# Antibody variants against a Nostoc prepilin-type protein

The target is a prepilin-type N-terminal cleavage/methylation domain-containing protein from Nostoc, possibly a single domain of it. The binder is an antibody Fv.

Target sequence: MSCKAFQALGTSTASSFNQAQQSYYLNHERFSTSLSELQTNIEPKMGKYNFFVKTINSPKKHEITYFYAVSSLSGLKSYVSAVAVIPDVNSKNNDILTITITCETNSPSQNKPTDPQIKNTDLSCGKEQFEIKH

Starting heavy and light chains: VH: EVQLVQSGAEVKKPGESLKISCKGSGYTFTDYNIGWVRQMPGKGLEWMGDIDPDDSDTYYSEKFKVQVTISADKSISTAYLQWSSLKASDTAMYYCAREDSGEPGRAMYWGQGTLVTVSS VL: DIVMTQTPLSLSVTPGQPASISCRSSQSLGAELQIQMLHWYLQKPGQSPQLLIYEAMFRHEGVPDRFSGSGSGTDFTLKISRVEAEDVGVYYCMQTLQRPFTFGQGTKVEIK

Structure prediction before any mutation:
Amino acid sequence: MSCKAFQALGTSTASSFNQAQQSYYLNHERFSTSLSELQTNIEPKMGKYNFFVKTINSPKKHEITYFYAVSSLSGLKSYVSAVAVIPDVNSKNNDILTITITCETNSPSQNKPTDPQIKNTDLSCGKEQFEIKH
Amino acid sequence: EVQLVQSGAEVKKPGESLKISCKGSGYTFTDYNIGWVRQMPGKGLEWMGDIDPDDSDTYYSEKFKVQVTISADKSISTAYLQWSSLKASDTAMYYCAREDSGEPGRAMYWGQGTLVTVSS
Amino acid sequence: DIVMTQTPLSLSVTPGQPASISCRSSQSLGAELQIQMLHWYLQKPGQSPQLLIYEAMFRHEGVPDRFSGSGSGTDFTLKISRVEAEDVGVYYCMQTLQRPFTFGQGTKVEIK
Repeated sequence: MSCKAFQALGTSTASSFNQAQQSYYLNHERFSTSLSELQTNIEPKMGKYNFFVKTINSPKKHEITYFYAVSSLSGLKSYVSAVAVIPDVNSKNNDILTITITCETNSPSQNKPTDPQIKNTDLSCGKEQFEIKH
Repeated sequence: EVQLVQSGAEVKKPGESLKISCKGSGYTFTDYNIGWVRQMPGKGLEWMGDIDPDDSDTYYSEKFKVQVTISADKSISTAYLQWSSLKASDTAMYYCAREDSGEPGRAMYWGQGTLVTVSS
Repeated sequence: DIVMTQTPLSLSVTPGQPASISCRSSQSLGAELQIQMLHWYLQKPGQSPQLLIYEAMFRHEGVPDRFSGSGSGTDFTLKISRVEAEDVGVYYCMQTLQRPFTFGQGTKVEIK
């Protein structure tokens, strides 16, 4: 499997995690703290990536969940994604929205990528990373 | 490029007040909490508390809650640790540390330390 | 408060030999596969503490690969595959799962 194929697995898994967490939030009004709760085909280690989850449900901070695809090989890029809760500023009922981001490291890395930042209603990638659409 | 520079060593007598400082540079000061850590002579590290300099939200470890005041002045990128009445038992090295964004308490950057000596 | 217990409290190591430091928490610092809120610091003589390993297993930028961290839940280990003279100092584990954040007692590593 080529570097592109391994990295495609990393990005598709992050997308699946984001979608599963959005669905999970609709049903439970919280993000899942574990992969097993999400009822996905995501295994702890797939291809050349190790996967990790971090979820923050604190009332003081934004409710946000992170997914990490950390490369186990030199020469592969790593990924971090986030799903965050923000208020729906266009809603009369104080409804909420979930927003997502998926970030790729600029260079190959076996380190956990820096977390996406949330300010107000916007997510952005951490240092030395760029956002992947789709 | 990220630096935390602390005020200089202090020699004080019991009952005196003291305010020590920690100035952050090379980053947006209000984006990160500042924690304070005490190390008594020959002893280990003790986390005292932290402050969010953006809104001055402050947490104290119970041991230090009435002993010190943690504050910040975001207009000059500076956090403070102060005592209204020092005791000999306050003799220690005091470090400030920048806590990582989104993961309070994990400190990647530390000040150089301020030695406070309180003797009668 | 979460109590962090390090063992041993002191190590005397022949240069080039491995070292291993254990840290046990009184509460789980994360489920398996969750990010573990456990970090390792080295305080060299006369210096401020410096981060070595964050979230149990990730090396901080610039840390040599002879340092490795492992563990989850309540049991964590820092390993140095070959101790060098520059590795002398006191090693601390620290939890950041909940306030107040707490350190282990420290493990002094010396060269014999």

Numbering runs sequentially along each chain. Antibody residues are marked heavy or light, and unmarked residues belong to the target.

The site centres on strands carrying F52, V53, K54, Y68 and V70, bordered by loops carrying P44, K60 and K112. In the starting design, CDR-L1 forms backbone hydrogen bonds with V53, and CDR-L2 covers F52 and K112. Heavy E103 forms a salt bridge with K54, as does heavy D57 with K60.

All structures and binding effects here are model predictions, and experiments might show something different. Each mutant is built on the best design so far and compared with it.

## CDR-H1 and CDR-L2

Combining heavy D31->S with light E61->Y is predicted to impair binding. Neither original residue has a lasting contact with the target, and the mutant cannot be placed on the target with confidence, so the contacts do not explain the result. Both edits are dropped.

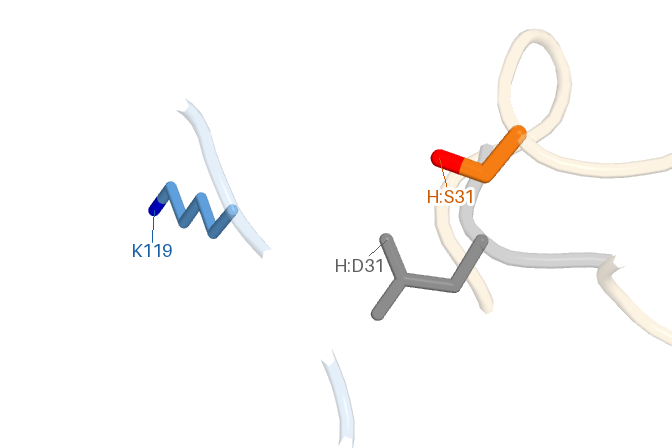
Heavy D31->S is shown with target K119, with the old side chain in gray, the new one in orange and the target residue in blue. In every panel, a dashed line is a polar contact in that particular model; the text goes by what most predictions agree on, which may be fewer bonds.

Light F58->Q is a predicted loss. The phenylalanine lies against F52, V70 and K112, while the glutamine mutant has no reliably modelled binding position. A flexible polar amide is probably a poor substitute for a ring on this largely nonpolar patch. The starting design remains the best so far.

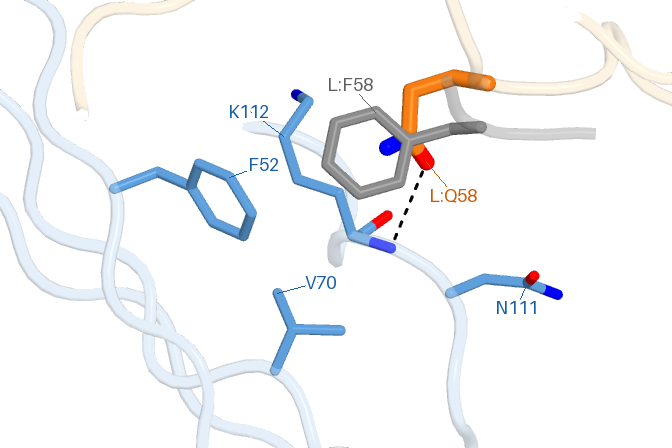
Light F58->Q is shown with target F52, V70, N111 and K112.

## CDR-L1 along the target strand

Light L33->M is predicted to stabilize the complex greatly. The leucine side chain rests on P44 alone, whereas methionine also reaches L35, E43 and F51, and the backbone hydrogen bond to V53 persists. The longer, unbranched side chain seems to settle into a mostly hydrophobic pocket that leucine cannot fill. The edit is carried forward.

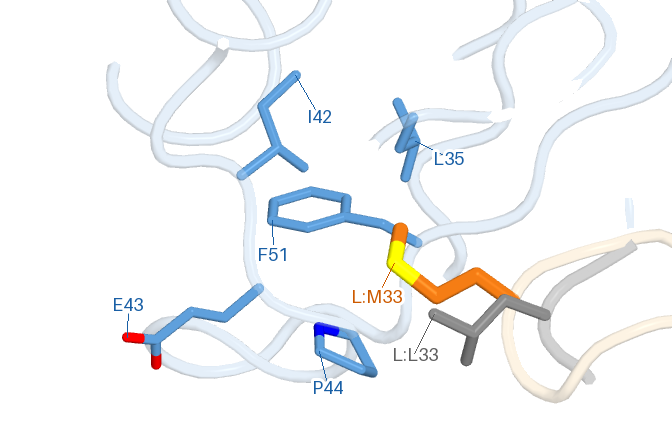
Light L33->M appears among target L35, I42, E43, P44 and F51.

Light I35->E brings a large predicted loss and is discarded. Isoleucine sits against F52, K54, Y68 and K112, with its backbone bonded to V53. Glutamate forms salt bridges with K54 and K112 but gives up the aromatic contacts and the backbone bond. Elsewhere, light E32 gains contact with P44, and heavy D57 loses its salt bridge to K60. The new charge pairs apparently cannot repay the loss of nonpolar packing and backbone pairing.

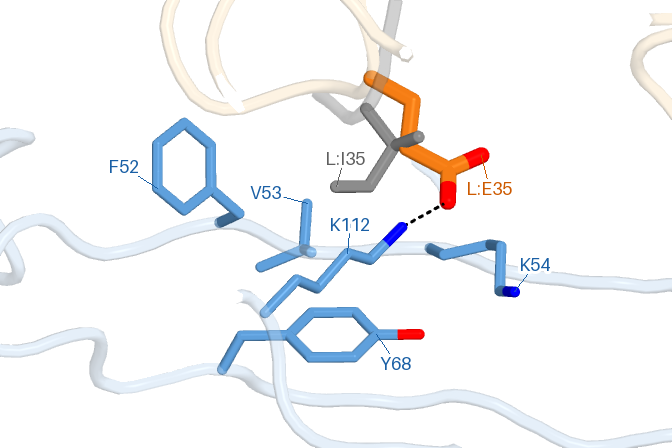
Light I35->E is shown with target F52, V53, K54, Y68 and K112.

## The loops around K54, K60 and K112

Together, heavy G102->Y and heavy E103->S in CDR-H3 are predicted to improve binding. The glycine only grazes I56, while the tyrosine rests on I64 and its backbone forms a hydrogen bond to K54. Serine gives up the glutamate's packing and salt bridge with K54, but also removes a negative charge close to D115. The gain could come from new contacts, relief of repulsion or both, and both edits join the best design so far.

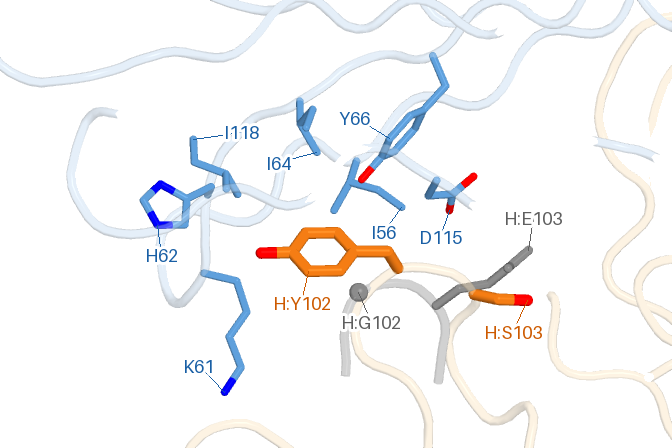
Heavy G102->Y and heavy E103->S are shown with target I56, I64, Y66, D115 and nearby residues.

Pairing heavy D57->R with light F58->H is predicted to be severely damaging. Arginine loses the aspartate's salt bridge to K60 and finds no lasting partner, and the bridge from heavy D55 to K60 also disappears. Histidine stays against K112 but leaves F52. Reversing a charge beside a lysine and shrinking an aromatic contact are both plausible causes, which this mutant cannot separate. Neither edit is kept.

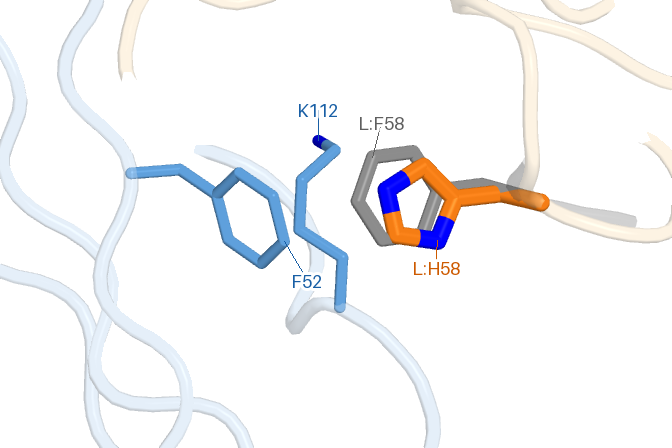
Light F58->H is shown beside target F52 and K112.

The mutant with heavy T30->E and heavy S103->Q is predicted to destabilize the complex and is set aside. Threonine brushes K61, while glutamate has no settled contact. Glutamine, like serine, only skims K54. The clearer change is next door, where heavy Y102 loses its hydrogen bond to K54 and its contact with I64. The longer neighbour may shift CDR-H3, although neither edit is tested alone.

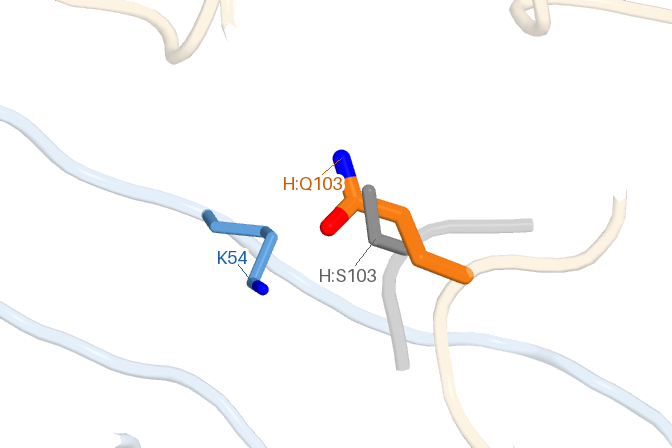
Heavy S103->Q is shown with target K54.

Light R59->K is predicted to be tolerated, with no clear change in binding. Arginine has only a glancing contact with N111, and lysine keeps the positive charge without engaging the target. There appears to be little to gain or lose in this swap, and arginine stays.

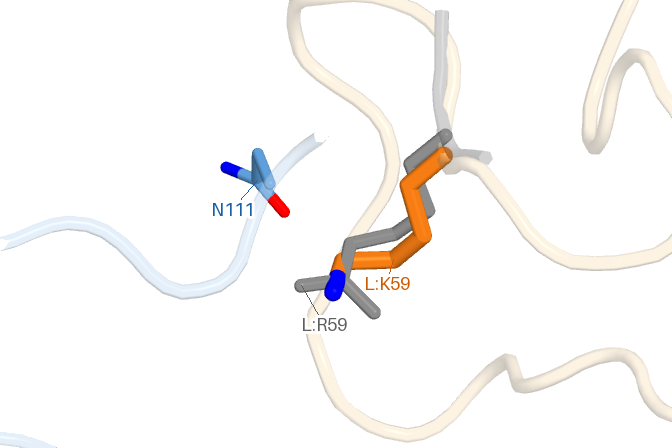
Light R59->K appears beside target N111.

The framework edit light Y54->N leaves predicted binding about the same. Tyrosine leans on K112, which the shorter asparagine scarcely reaches. This suggests that the contact contributes little, even though it is visible in the model. The best design so far keeps tyrosine.

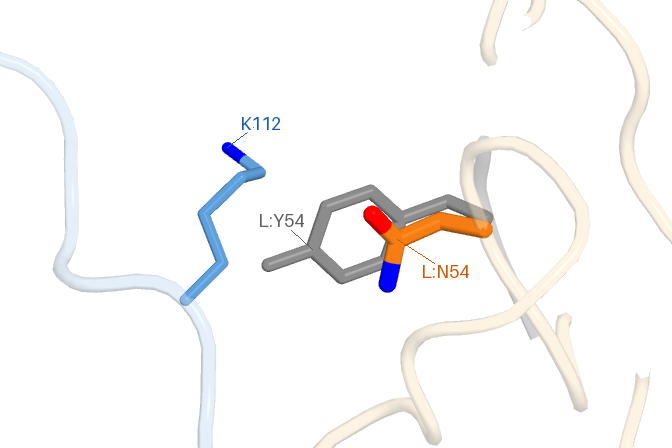
Light Y54->N is shown with target K112.

## CDR-H3 and CDR-L1

Heavy Y102->T with heavy P104->F is predicted to be neutral. Threonine preserves the backbone hydrogen bond to K54 but loses the tyrosine's contact with I64, and phenylalanine does not take over the proline's contact with I56. These side-chain contacts may be dispensable, though the edits could also have offsetting effects. The pair is not adopted.

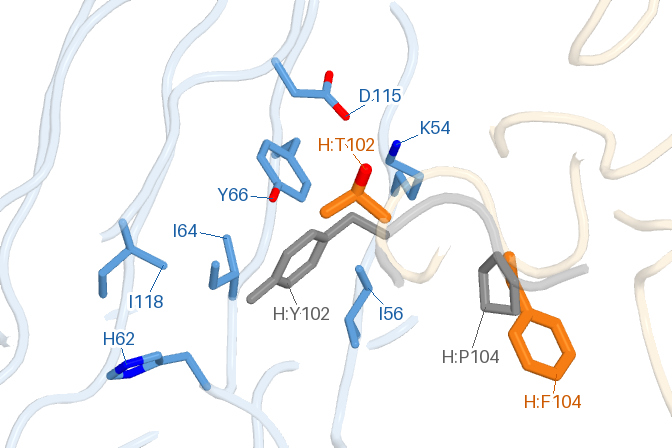
Heavy Y102->T and heavy P104->F are shown with target K54, I56, I64, Y66 and nearby residues.

Heavy Y102->K is predicted to impair binding, so tyrosine remains. The backbone bond to K54 survives, and the side chain trades I64 for Y66 and D115. Leaving I64 is unlikely to be the whole reason, since the threonine mutant does so without a net cost. A positive charge near K54, or the cost of partly removing that charge from water, may outweigh any attraction to D115.

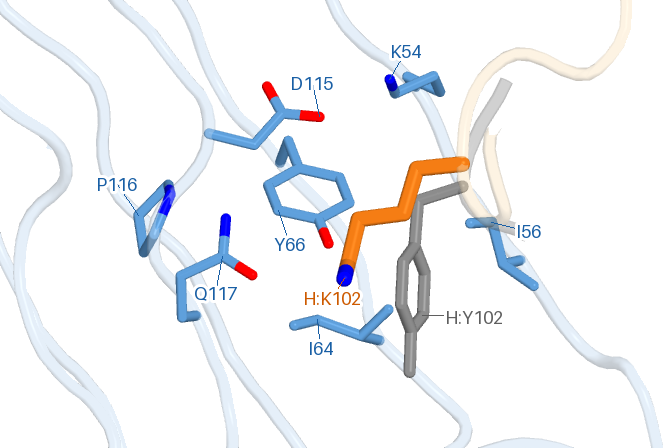
Heavy Y102->K appears among target residues including K54, I64, Y66 and D115.

Heavy Y102->D together with light Q34->Y gives a predicted loss. Aspartate keeps the backbone bond to K54, but leaves I64 and puts a negative charge near D115. In CDR-L1, the glutamine's hydrogen bond to the T33 backbone gives way to tyrosine bonds with the backbone of S32 and S34, plus packing against T33, S34 and V53. Light M37 also loses touch with K54. Repulsion from D115 could be responsible, but so could a rearranged CDR-L1. Both edits are dropped.

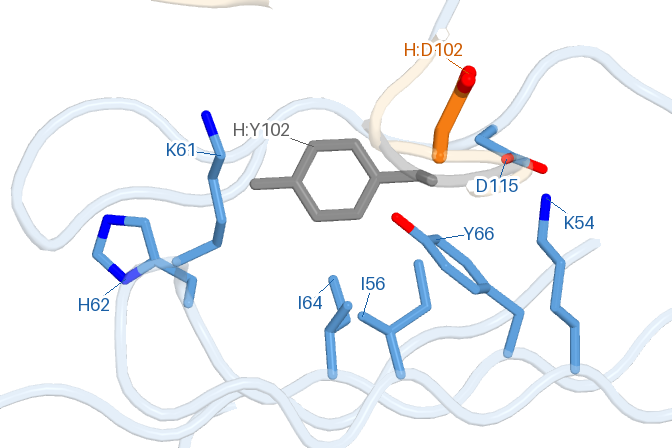
Heavy Y102->D is shown with target residues including K54, I64, Y66 and D115.

## CDR-L2 over F52

Light F58->Y is predicted to destabilize the complex and is not retained. Phenylalanine contacts F52 and K112, whereas tyrosine contacts N111 and K112. Heavy Y102 also picks up a contact with I118. The added hydroxyl may draw the ring toward polar surroundings at the expense of packing against F52.

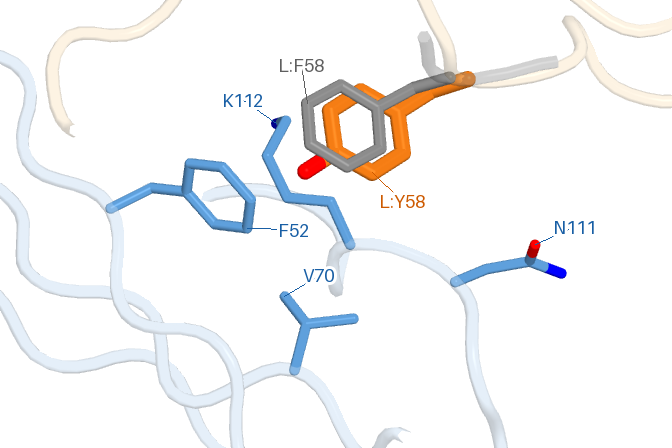
Light F58->Y is shown with target F52, V70, N111 and K112.

Light F58->W is predicted to be advantageous and becomes part of the best design so far. Tryptophan keeps the contacts with F52 and K112 and extends to V70 and N111. Its broad ring system seems able to reach the loop while still covering the hydrophobic strand surface, which would explain why it fares differently from tyrosine.

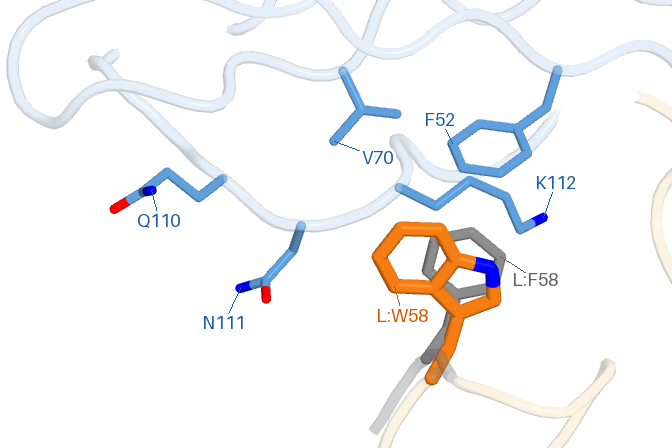
Light F58->W is shown with target F52, V70, Q110, N111 and K112.

## The heavy-chain loops and CDR-L2

Heavy N33->T in CDR-H1 makes no clear difference to predicted binding. Neither asparagine nor threonine holds a contact with the target, which fits a neutral exchange of small polar residues. Asparagine stays.

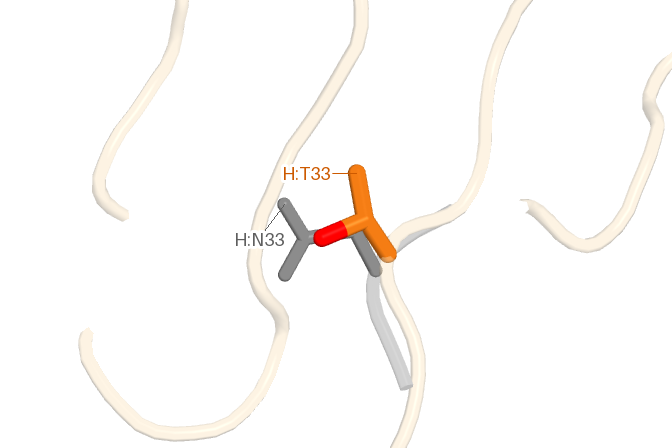
Heavy N33->T is shown with no target residue close enough to be drawn.

Heavy Y102->Q is predicted to be tolerated, without a gain. The backbone bond to K54 persists, and the contact with I64 is replaced by hydrogen bonds to Y66, Q117 and the backbone of P116. An uncharged polar side chain apparently serves about as well here as an aromatic one. Tyrosine is retained.

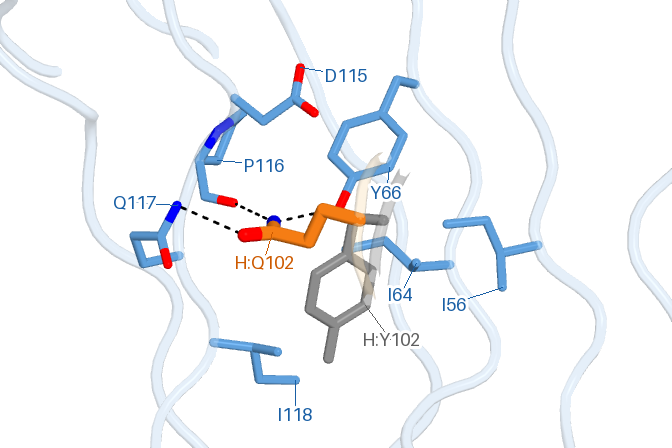
Heavy Y102->Q appears among target residues including I64, Y66, P116 and Q117.

Light M57->W is predicted to be damaging and is discarded. Both side chains lie against F52, so the added bulk wins no new partner. Across the interface, heavy D52 loses its packing with K60, and heavy P104 comes away from I56. The large ring may tilt the antibody enough to loosen the heavy-chain contacts.

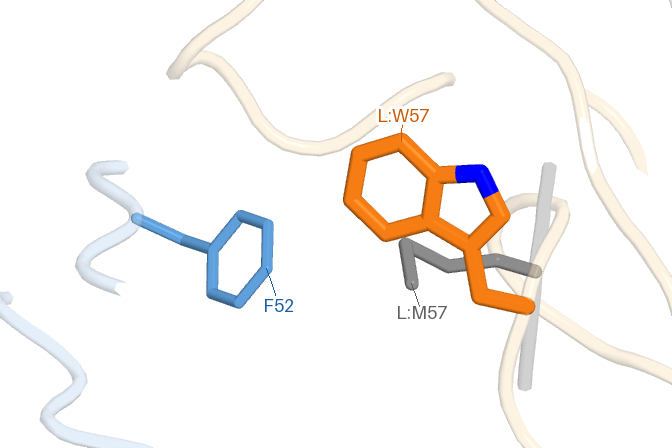
Light M57->W is shown beside target F52.

## The interface as a whole

The best design overall carries light L33->M, heavy G102->Y, heavy E103->S and light F58->W. It shows a large predicted gain over the start, and its interface is modelled with confidence.

Final heavy and light chains: VH: EVQLVQSGAEVKKPGESLKISCKGSGYTFTDYNIGWVRQMPGKGLEWMGDIDPDDSDTYYSEKFKVQVTISADKSISTAYLQWSSLKASDTAMYYCAREDSYSPGRAMYWGQGTLVTVSS VL: DIVMTQTPLSLSVTPGQPASISCRSSQSLGAEMQIQMLHWYLQKPGQSPQLLIYEAMWRHEGVPDRFSGSGSGTDFTLKISRVEAEDVGVYYCMQTLQRPFTFGQGTKVEIK

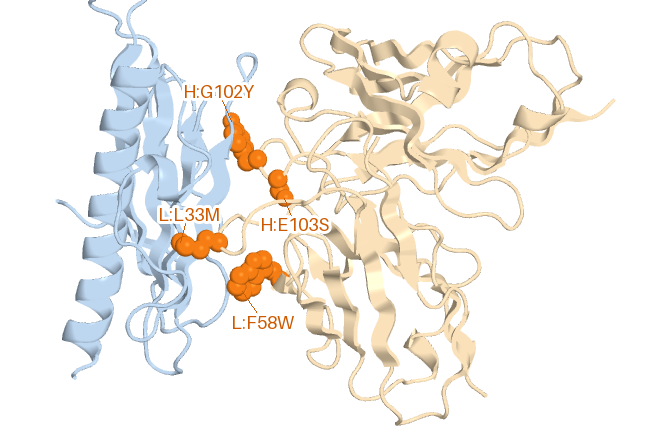
The final complex is shown with the target in pale blue, the antibody in pale orange and the side chains that differ from the start as orange spheres.

The predictions favor hydrophobic light-chain side chains around a CDR-L1 backbone paired with V53. Light 33 does best with a long, flexible methionine reaching L35, P44 and F51. Light 35 suits a nonpolar residue against F52 and Y68, despite the nearby lysines. Light 58 favors a large aromatic that stays on F52, with tryptophan ahead of phenylalanine, while neighbouring light 57 prefers the slimmer methionine.

On the heavy chain, the predictions favor an uncharged residue at heavy 102, such as tyrosine or glutamine, with its backbone bonded to K54 and a small serine beside it at heavy 103. Acidic residues meet the target's lysines: heavy D52, D55 and D57 pair with target K60, and light E55 with target K54 and K112, although no single edit isolates their contribution.

The changes to avoid, by these predictions, are an acid at light 35, more polar replacements at light 58, extra bulk at light 57 and lysine at heavy 102. Aspartate at heavy 102, glutamine at heavy 103 and a positive charge at heavy 57 also look unfavorable, on the weaker evidence of paired edits.